Designing a minibinder against a Lysobacter amidase immunity protein

The surface covered by the binder was a helical face of a type VI secretion system amidase immunity protein from Lysobacter. Glycines and alanines lay there beside larger hydrophobic side chains, a glutamine and a threonine, with charged residues on either side. The binder was a minibinder of 66 residues. All structures and outcomes described here were computed with a structural model, and remain plausible predictions untested by experiment.

Target sequence: MIRLALLMAALGMATDADATTTEARLTLKKWGLAHCVATHVEGHREPGGAAMAGYFQTGSHQSEEAYRNVRSFFDAWVVERPSVPKLPGTDLSLMTCINAYESPEYEQVVREQDRFL

Starting binder: LMDIVEPFVPKVLRFEEHGHPFTGLTPKEEELAVYYQAISEQAEEQGIPKEQAVRNFKAFVRIVDD

In silico complex, binder last:
Amino acid sequence: MIRLALLMAALGMATDADATTTEARLTLKKWGLAHCVATHVEGHREPGGAAMAGYFQTGSHQSEEAYRNVRSFFDAWVVERPSVPKLPGTDLSLMTCINAYESPEYEQVVREQDRFL
Amino acid sequence: LMDIVEPFVPKVLRFEEHGHPFTGLTPKEEELAVYYQAISEQAEEQGIPKEQAVRNFKAFVRIVDD
Repeated sequence: MIRLALLMAALGMATDADATTTEARLTLKKWGLAHCVATHVEGHREPGGAAMAGYFQTGSHQSEEAYRNVRSFFDAWVVERPSVPKLPGTDLSLMTCINAYESPEYEQVVREQDRFL
Repeated sequence: LMDIVEPFVPKVLRFEEHGHPFTGLTPKEEELAVYYQAISEQAEEQGIPKEQAVRNFKAFVRIVDD
């Protein structure tokens, strides 16, 4: 009982610290996707913008620079690495945003913003 | 959007004070209202004072307007 309780307490403390940073990173990460949808997916300015506002308010990053860095990543990705449809008239801008969001490059950009926590 | 934020804030604060829905908004003001409502609702859940929520709203608009 005592050995198990001490182990659970130690894991709980380490998990809580990691969970706080993980939640901050996830909120910023979702803000970036919302920006991409609002800005680069036709007709989605309002729902994307509402999500950006919500994730900004619930976010933990203490500098506008964190958000500019995330925005710059998506704006560059859309120009440099768009998903190109084979079928004429198809719009893959949402897929482009999701691919950027899932990329290891984006994960690294989000981790780099920890300096603004 | 930043050019209309200053007159927008007292306008929507008056609507809120009187319990009225936001009406008579231009399209640019409607965009601001979406942001303002999302931030204000989250700030209320967080227990953050209205004055701070307004400052957060203005900071957010600077980010998206840039």

At the start, the binder's second helix ran along the target from Arg45 to Thr58. Its third helix met the target's Trp31, Met52, Phe56 and Tyr67, and its last residue reached the target's Arg68 and Arg71. Each round was made on the best design so far and compared with it.

Round 1. With I39F, predicted affinity decreased sharply. The binder's Ile39, in the second helix, had rested against the target's Ala53 and Gln57. Phenylalanine kept both and reached the target's Phe56, but the binder's Val34, Tyr35 and Gln42 each lost some packing, although Gln42 gained hydrogen bonds to the target backbone. The larger ring probably disturbed the seating of the helix. The starting design was retained.

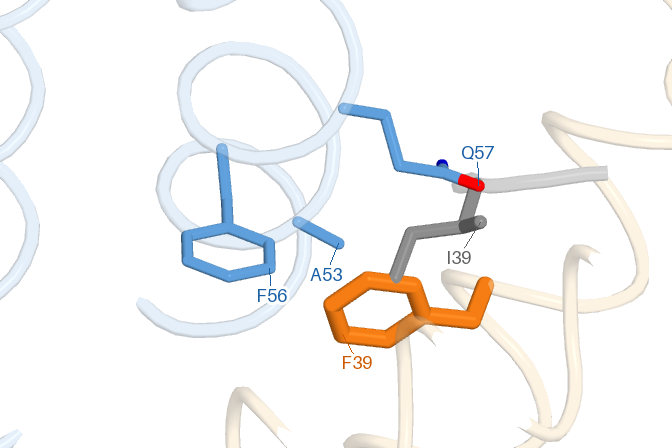
The I39F edit, with the old side chain in gray, the new one in orange, and target residues Ala53, Phe56 and Gln57 in blue. Dashes in these pictures mark polar contacts in a single prediction; the text follows the consensus of the predictions, so the two can differ.

Round 2. E30R and S40M were made together, and computed binding went up. Neither position, both in the binder's second helix, had made steady contact with the target. The new Arg30 formed a salt bridge with the target's Glu46, while Met40 still had no steady partner. Replacing a negative charge with a positive one near a glutamate was the likelier explanation, though the edits were not tested separately. Both were carried forward.

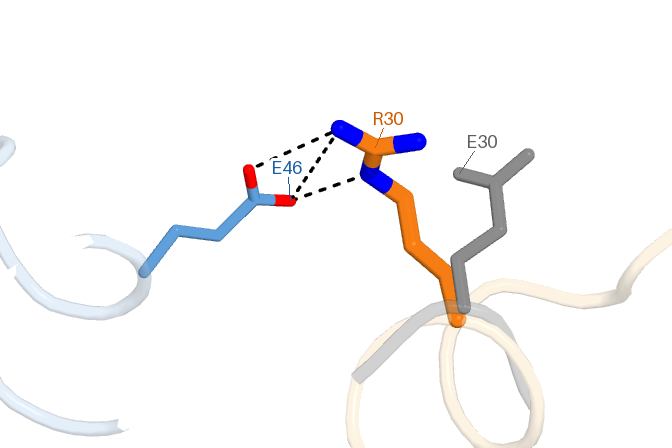
The E30R edit beside the target's Glu46.

Round 3. The combination of R30H, A43L and N56W was predicted to be severely damaging. The binder could no longer be placed reliably, so its new contacts were unknown. Previously, its Arg30 had paired with the target's Glu46, its Ala43 had grazed the target's Gln57, and its Asn56, in the third helix, had hydrogen-bonded to that glutamine. Lost polar contacts and crowding around Gln57 may both have contributed. The edits were dropped.

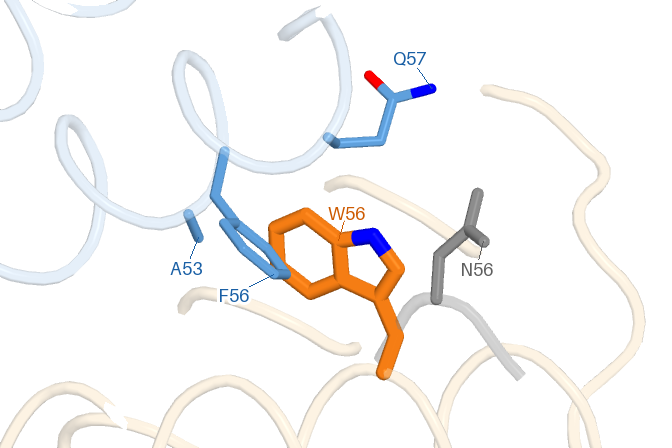
The N56W edit with target residues Ala53, Phe56 and Gln57.

Round 4. Y35E, Q46L and F60Y lowered predicted affinity and were not kept. The binder's Glu35 preserved the tyrosine's contacts with the target's Gly49 and Ala53 and added a salt bridge to Arg45, while the binder's Tyr60 met the same residues as Phe60 had. The clearest loss was at binder position 46, where glutamine had hydrogen-bonded to the target's Gln57, including its backbone, and leucine only brushed Thr58. That may have outweighed the new salt bridge, but no single edit could be blamed.

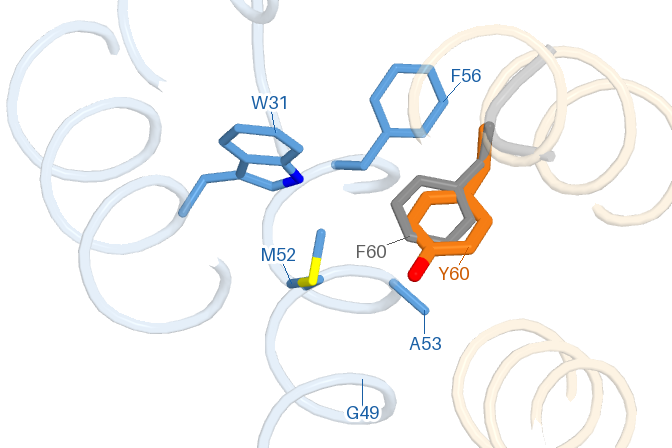
The F60Y edit among the target's Trp31, Gly49, Met52, Ala53 and Phe56.

Round 5. After Q42N and F60A, computed binding went down steeply, and no dependable bound arrangement emerged. The binder's Gln42 had lain against the target's Gly54, Gln57 and Thr58, and its Phe60, in the third helix, had covered Met52, Ala53 and Phe56. Both replacements were shorter, so both helices may have lost packing at once. Neither edit was kept.

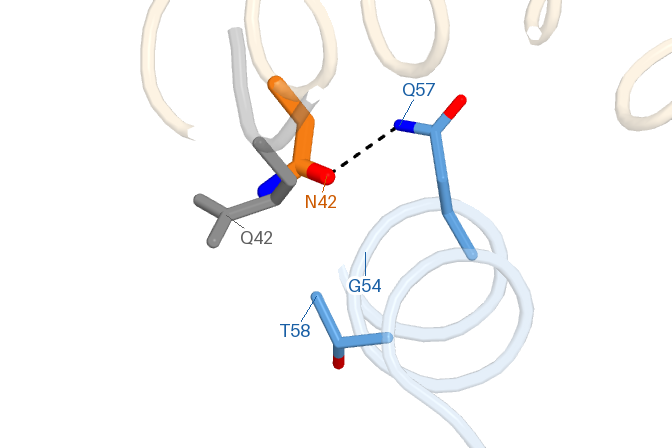
The Q42N edit with target residues Gly54, Gln57 and Thr58.

Round 6. A large decrease in predicted affinity followed E31W, Q42L and N56F, and all were discarded. The binder's Glu31 had formed a salt bridge with the target's Arg45, while its Gln42 and Asn56 had both engaged the target's Gln57. The new complex was too uncertain to read. Exchanging polar side chains for hydrophobic ones plausibly left these polar target residues without suitable partners.

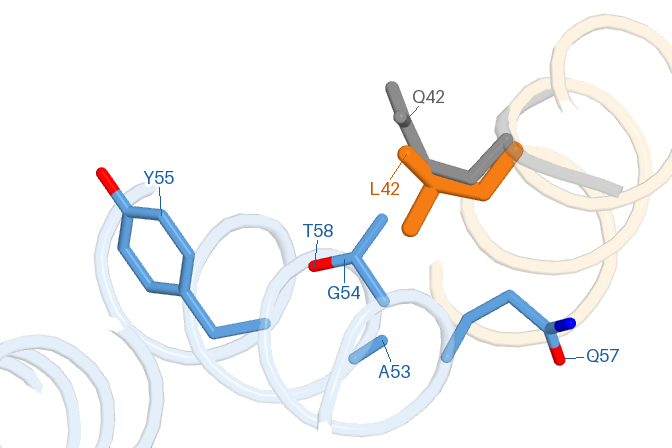
The Q42L edit, laid onto the earlier design's pose, with the target's Ala53, Gly54, Tyr55, Gln57 and Thr58.

Round 7. On its own, Q46F was predicted to be damaging. At the end of the binder's second helix, the ring leaned on the target's Thr58 but could not reproduce the glutamine's hydrogen bonds to the target's Gln57. That residue gained a backbone hydrogen bond with the binder's Ile39 and packing from its Ile48, apparently too little to compensate. The best design so far was unchanged.

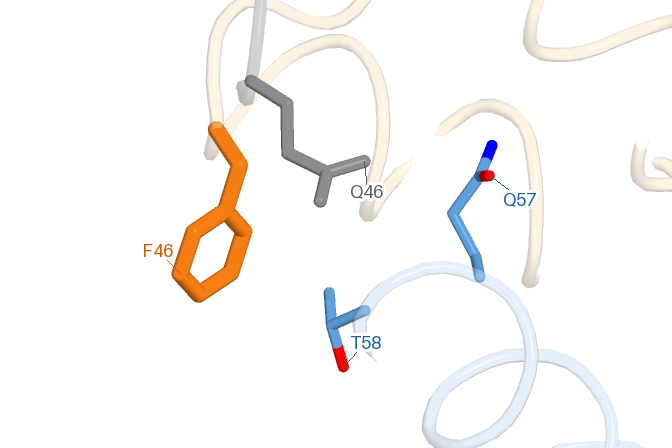
The Q46F edit next to the target's Gln57 and Thr58.

Round 8. A33L increased predicted affinity and was adopted. Neither alanine nor leucine at this position in the binder's second helix touched the target steadily, so the contacts did not explain the gain. Leucine might have improved packing within the binder itself.

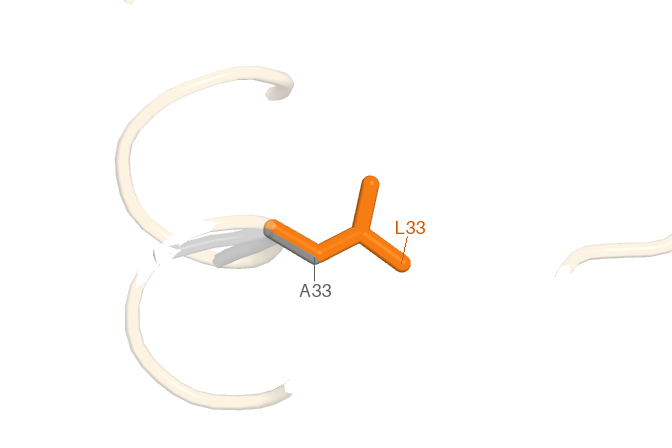
The A33L edit, with no target residue close enough to be drawn.

Round 9. Computed binding went down with Q42M, which was set aside. Methionine at this binder position met the target's Gly54, Gln57 and Thr58, just as glutamine had, so the contacts offered no clear reason. The side chains are similar in length, and an amide may simply have suited these polar surroundings better than a thioether.

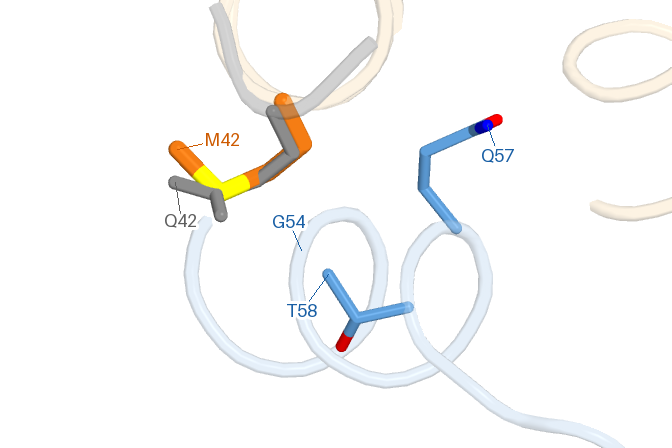
The Q42M edit with the target's Gly54, Gln57 and Thr58.

Round 10. Together, Y35D and D66E were predicted to be highly damaging. The binder's Asp35 gained a salt bridge to the target's Arg45 and still touched Gly49, but lost the tyrosine's contact with Ala53. At the binder's tail, Asp66 had formed salt bridges with the target's Arg68 and Arg71, whereas Glu66 scarcely reached Arg71. Keeping the charge had therefore not preserved the pairing, perhaps because the extra carbon misplaced the carboxylate. Either edit could have driven the decline, and both were dropped.

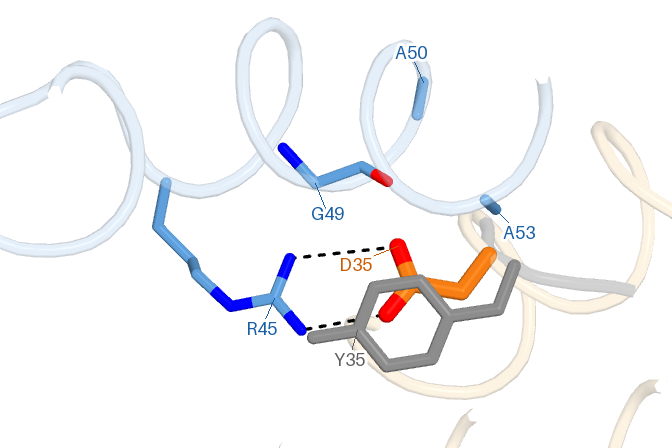
The Y35D edit with target residues Arg45, Gly49, Ala50 and Ala53.

Round 11. V12I, Q42M and E51A left predicted affinity about the same. Binder positions 12 and 51, in the first and third helices, had no steady target contacts before or after, and Met42 again kept the glutamine's partners. Since Q42M alone had been unfavorable, the other edits may have offset it in a way the contacts did not reveal. None was carried forward.

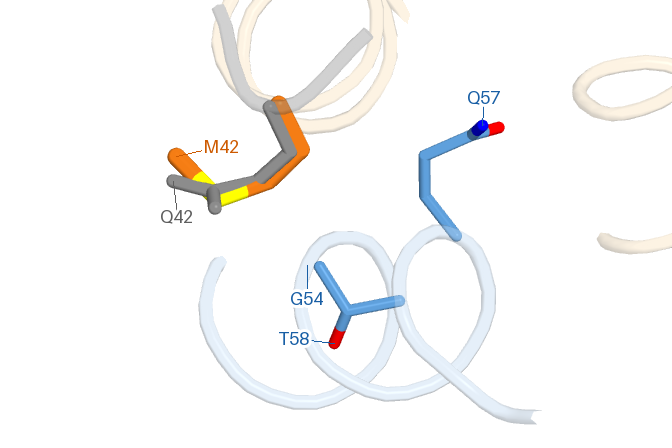
The Q42M edit in this variant, beside target residues Gly54, Gln57 and Thr58.

Round 12. Predicted affinity decreased with I39A, I63W and D66Q. The binder's Ile63, in the third helix, had nestled among the target's Trp31, Phe56, Glu64 and Tyr67, with a backbone hydrogen bond to Arg71. Tryptophan hydrogen-bonded to Glu64 but lost Trp31, Phe56 and Arg71. The binder's Gln66 gave up the terminal salt bridges, and its Ala39 kept the isoleucine's partners while nearby packing shifted. Losses near the binder's tail seemed a likely cause, though nothing was isolated. The edits were not retained.

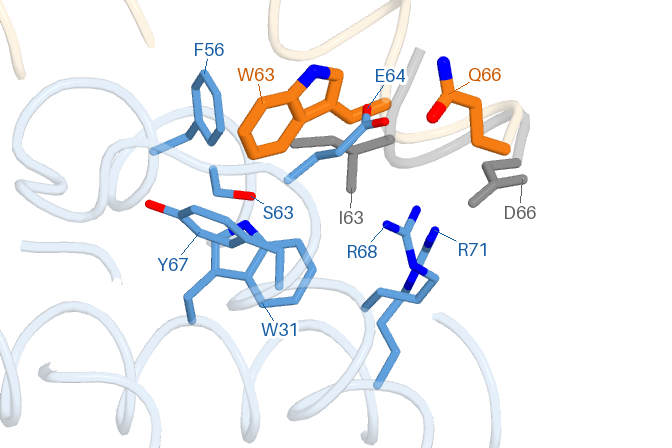
The I63W and D66Q edits with target residues including Trp31, Phe56, Glu64, Tyr67, Arg68 and Arg71.

Round 13. P10E, Q46M and I48T were jointly predicted to be advantageous, and all entered the best design so far. The binder's Met46 exchanged hydrogen bonds to the target's Gln57 for packing against Gln57 and Thr58. In the adjoining binder loop, Thr48 hydrogen-bonded to Gln57, which isoleucine had only grazed. Binder position 10, in the first helix, remained without steady contact. Threonine may have supplied the polar partner missing when Gln46 was replaced in rounds 4 and 7, but the credit could not be divided.

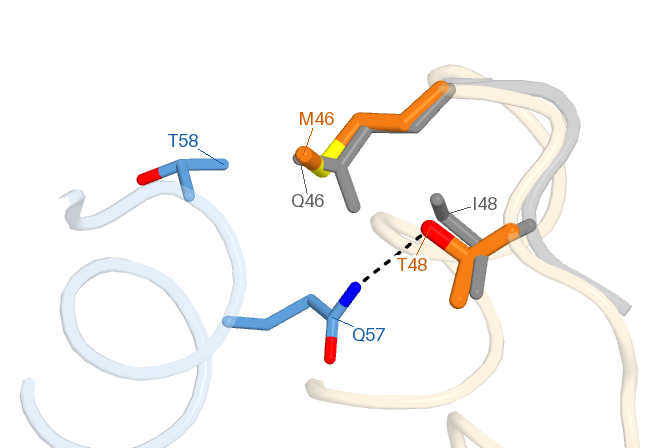
The Q46M and I48T edits beside the target's Gln57 and Thr58.

Round 14. With E31K and F60L, computed binding went down. The binder's Lys31 still touched the target's Arg45, but a salt bridge had become a meeting of like charges. The binder's Leu60 kept the target's Ala53 and Phe56 and traded Met52 for Trp31, while the binder's Tyr35 and Val64 picked up Met52. Repulsion, loss of the aromatic ring, or both could have been responsible. Neither edit was kept.

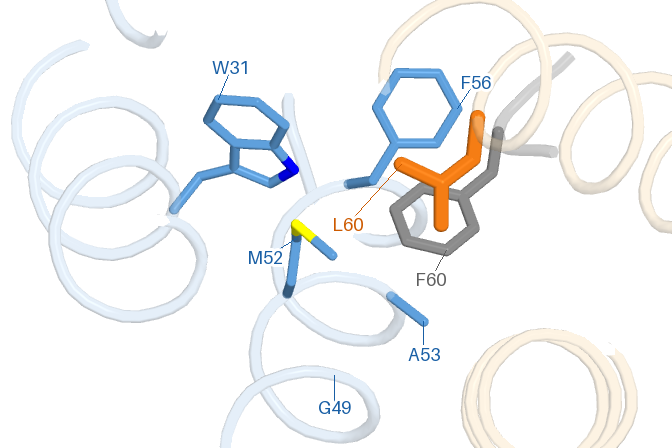
The F60L edit among target residues Trp31, Gly49, Met52, Ala53 and Phe56.

Round 15. V34A and I63L were predicted to be tolerated, with little change either way. The binder's Ala34 kept the valine's contact with the target's Glu46 but no longer reached Ala50. Its Leu63 reproduced all the isoleucine's contacts, suggesting that this hydrophobic patch accepted either branched side chain. The pair was not carried forward.

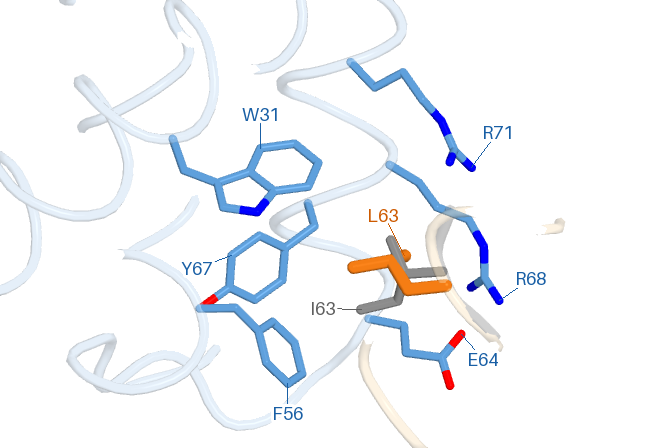
The I63L edit with the target's Trp31, Phe56, Glu64, Tyr67, Arg68 and Arg71.

Round 16. Y35Q, A38M and F60E greatly decreased predicted affinity and left the binder without a trustworthy placement. Its Tyr35 had covered the target's Gly49 and Ala53, its Ala38 had sat against Ala50, and its Phe60 had lain on Met52, Ala53 and Phe56. Burying a glutamate on that hydrophobic patch would probably be costly, and methionine may have been too large for the space alanine had filled. All three edits were discarded.

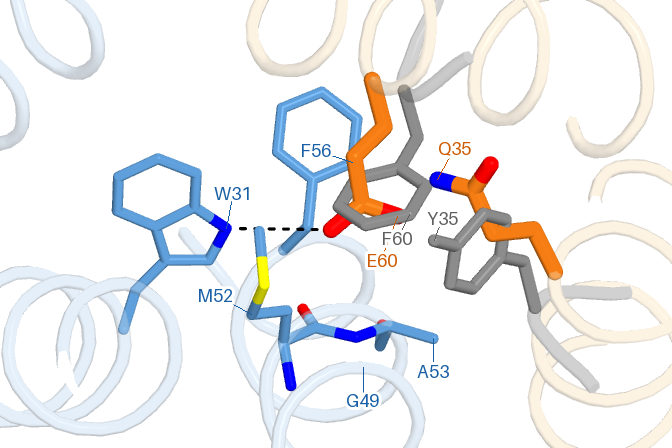
The F60E and Y35Q edits with target residues Trp31, Gly49, Met52, Ala53 and Phe56.

The best design overall came from round 13. It carried P10E, E30R, A33L, S40M, Q46M and I48T, and its computed binding was far better than that of the start.

Final binder: LMDIVEPFVEKVLRFEEHGHPFTGLTPKERELLVYYQAIMEQAEEMGTPKEQAVRNFKAFVRIVDD

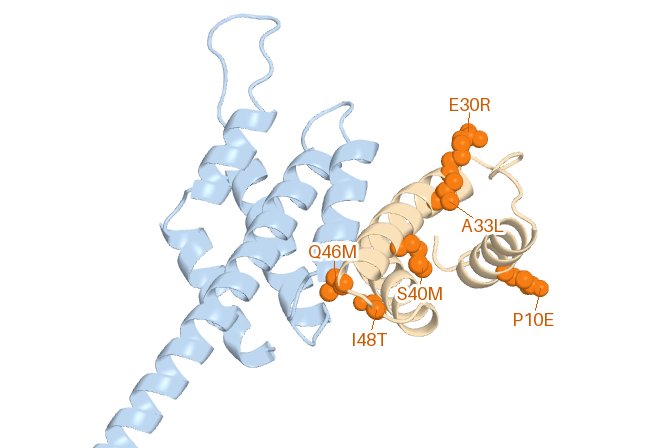
The whole final complex, with the target in pale blue, the binder in pale orange, and side chains that differ from the start as orange spheres.

The predictions favored a binder with a closely fitted hydrophobic center. On its second helix, Val34, Tyr35, Ala38 and Ile39 covered the target's small Gly49, Ala50 and Ala53. On its third, Ala59, Phe60 and a branched aliphatic residue at position 63 gathered around the target's Phe56. The target's Gln57 was best served by a mixture of packing, from the binder's Gln42 and Met46, and hydrogen bonds, from its Thr48 and Asn56. At the edges, the favored charges were complementary: binder Arg30 for target Glu46, binder Glu31 for target Arg45, and binder Asp66 for target Arg68 and Arg71.

Single edits argued against phenylalanine at binder positions 39 and 46, and against methionine alone at 42. With less certainty, because the edits came in groups, the predictions also disfavored acidic replacements for the binder's Tyr35, small or charged replacements for Phe60, bulky aromatics at 56 or 63, and changes that broke the flanking salt bridges.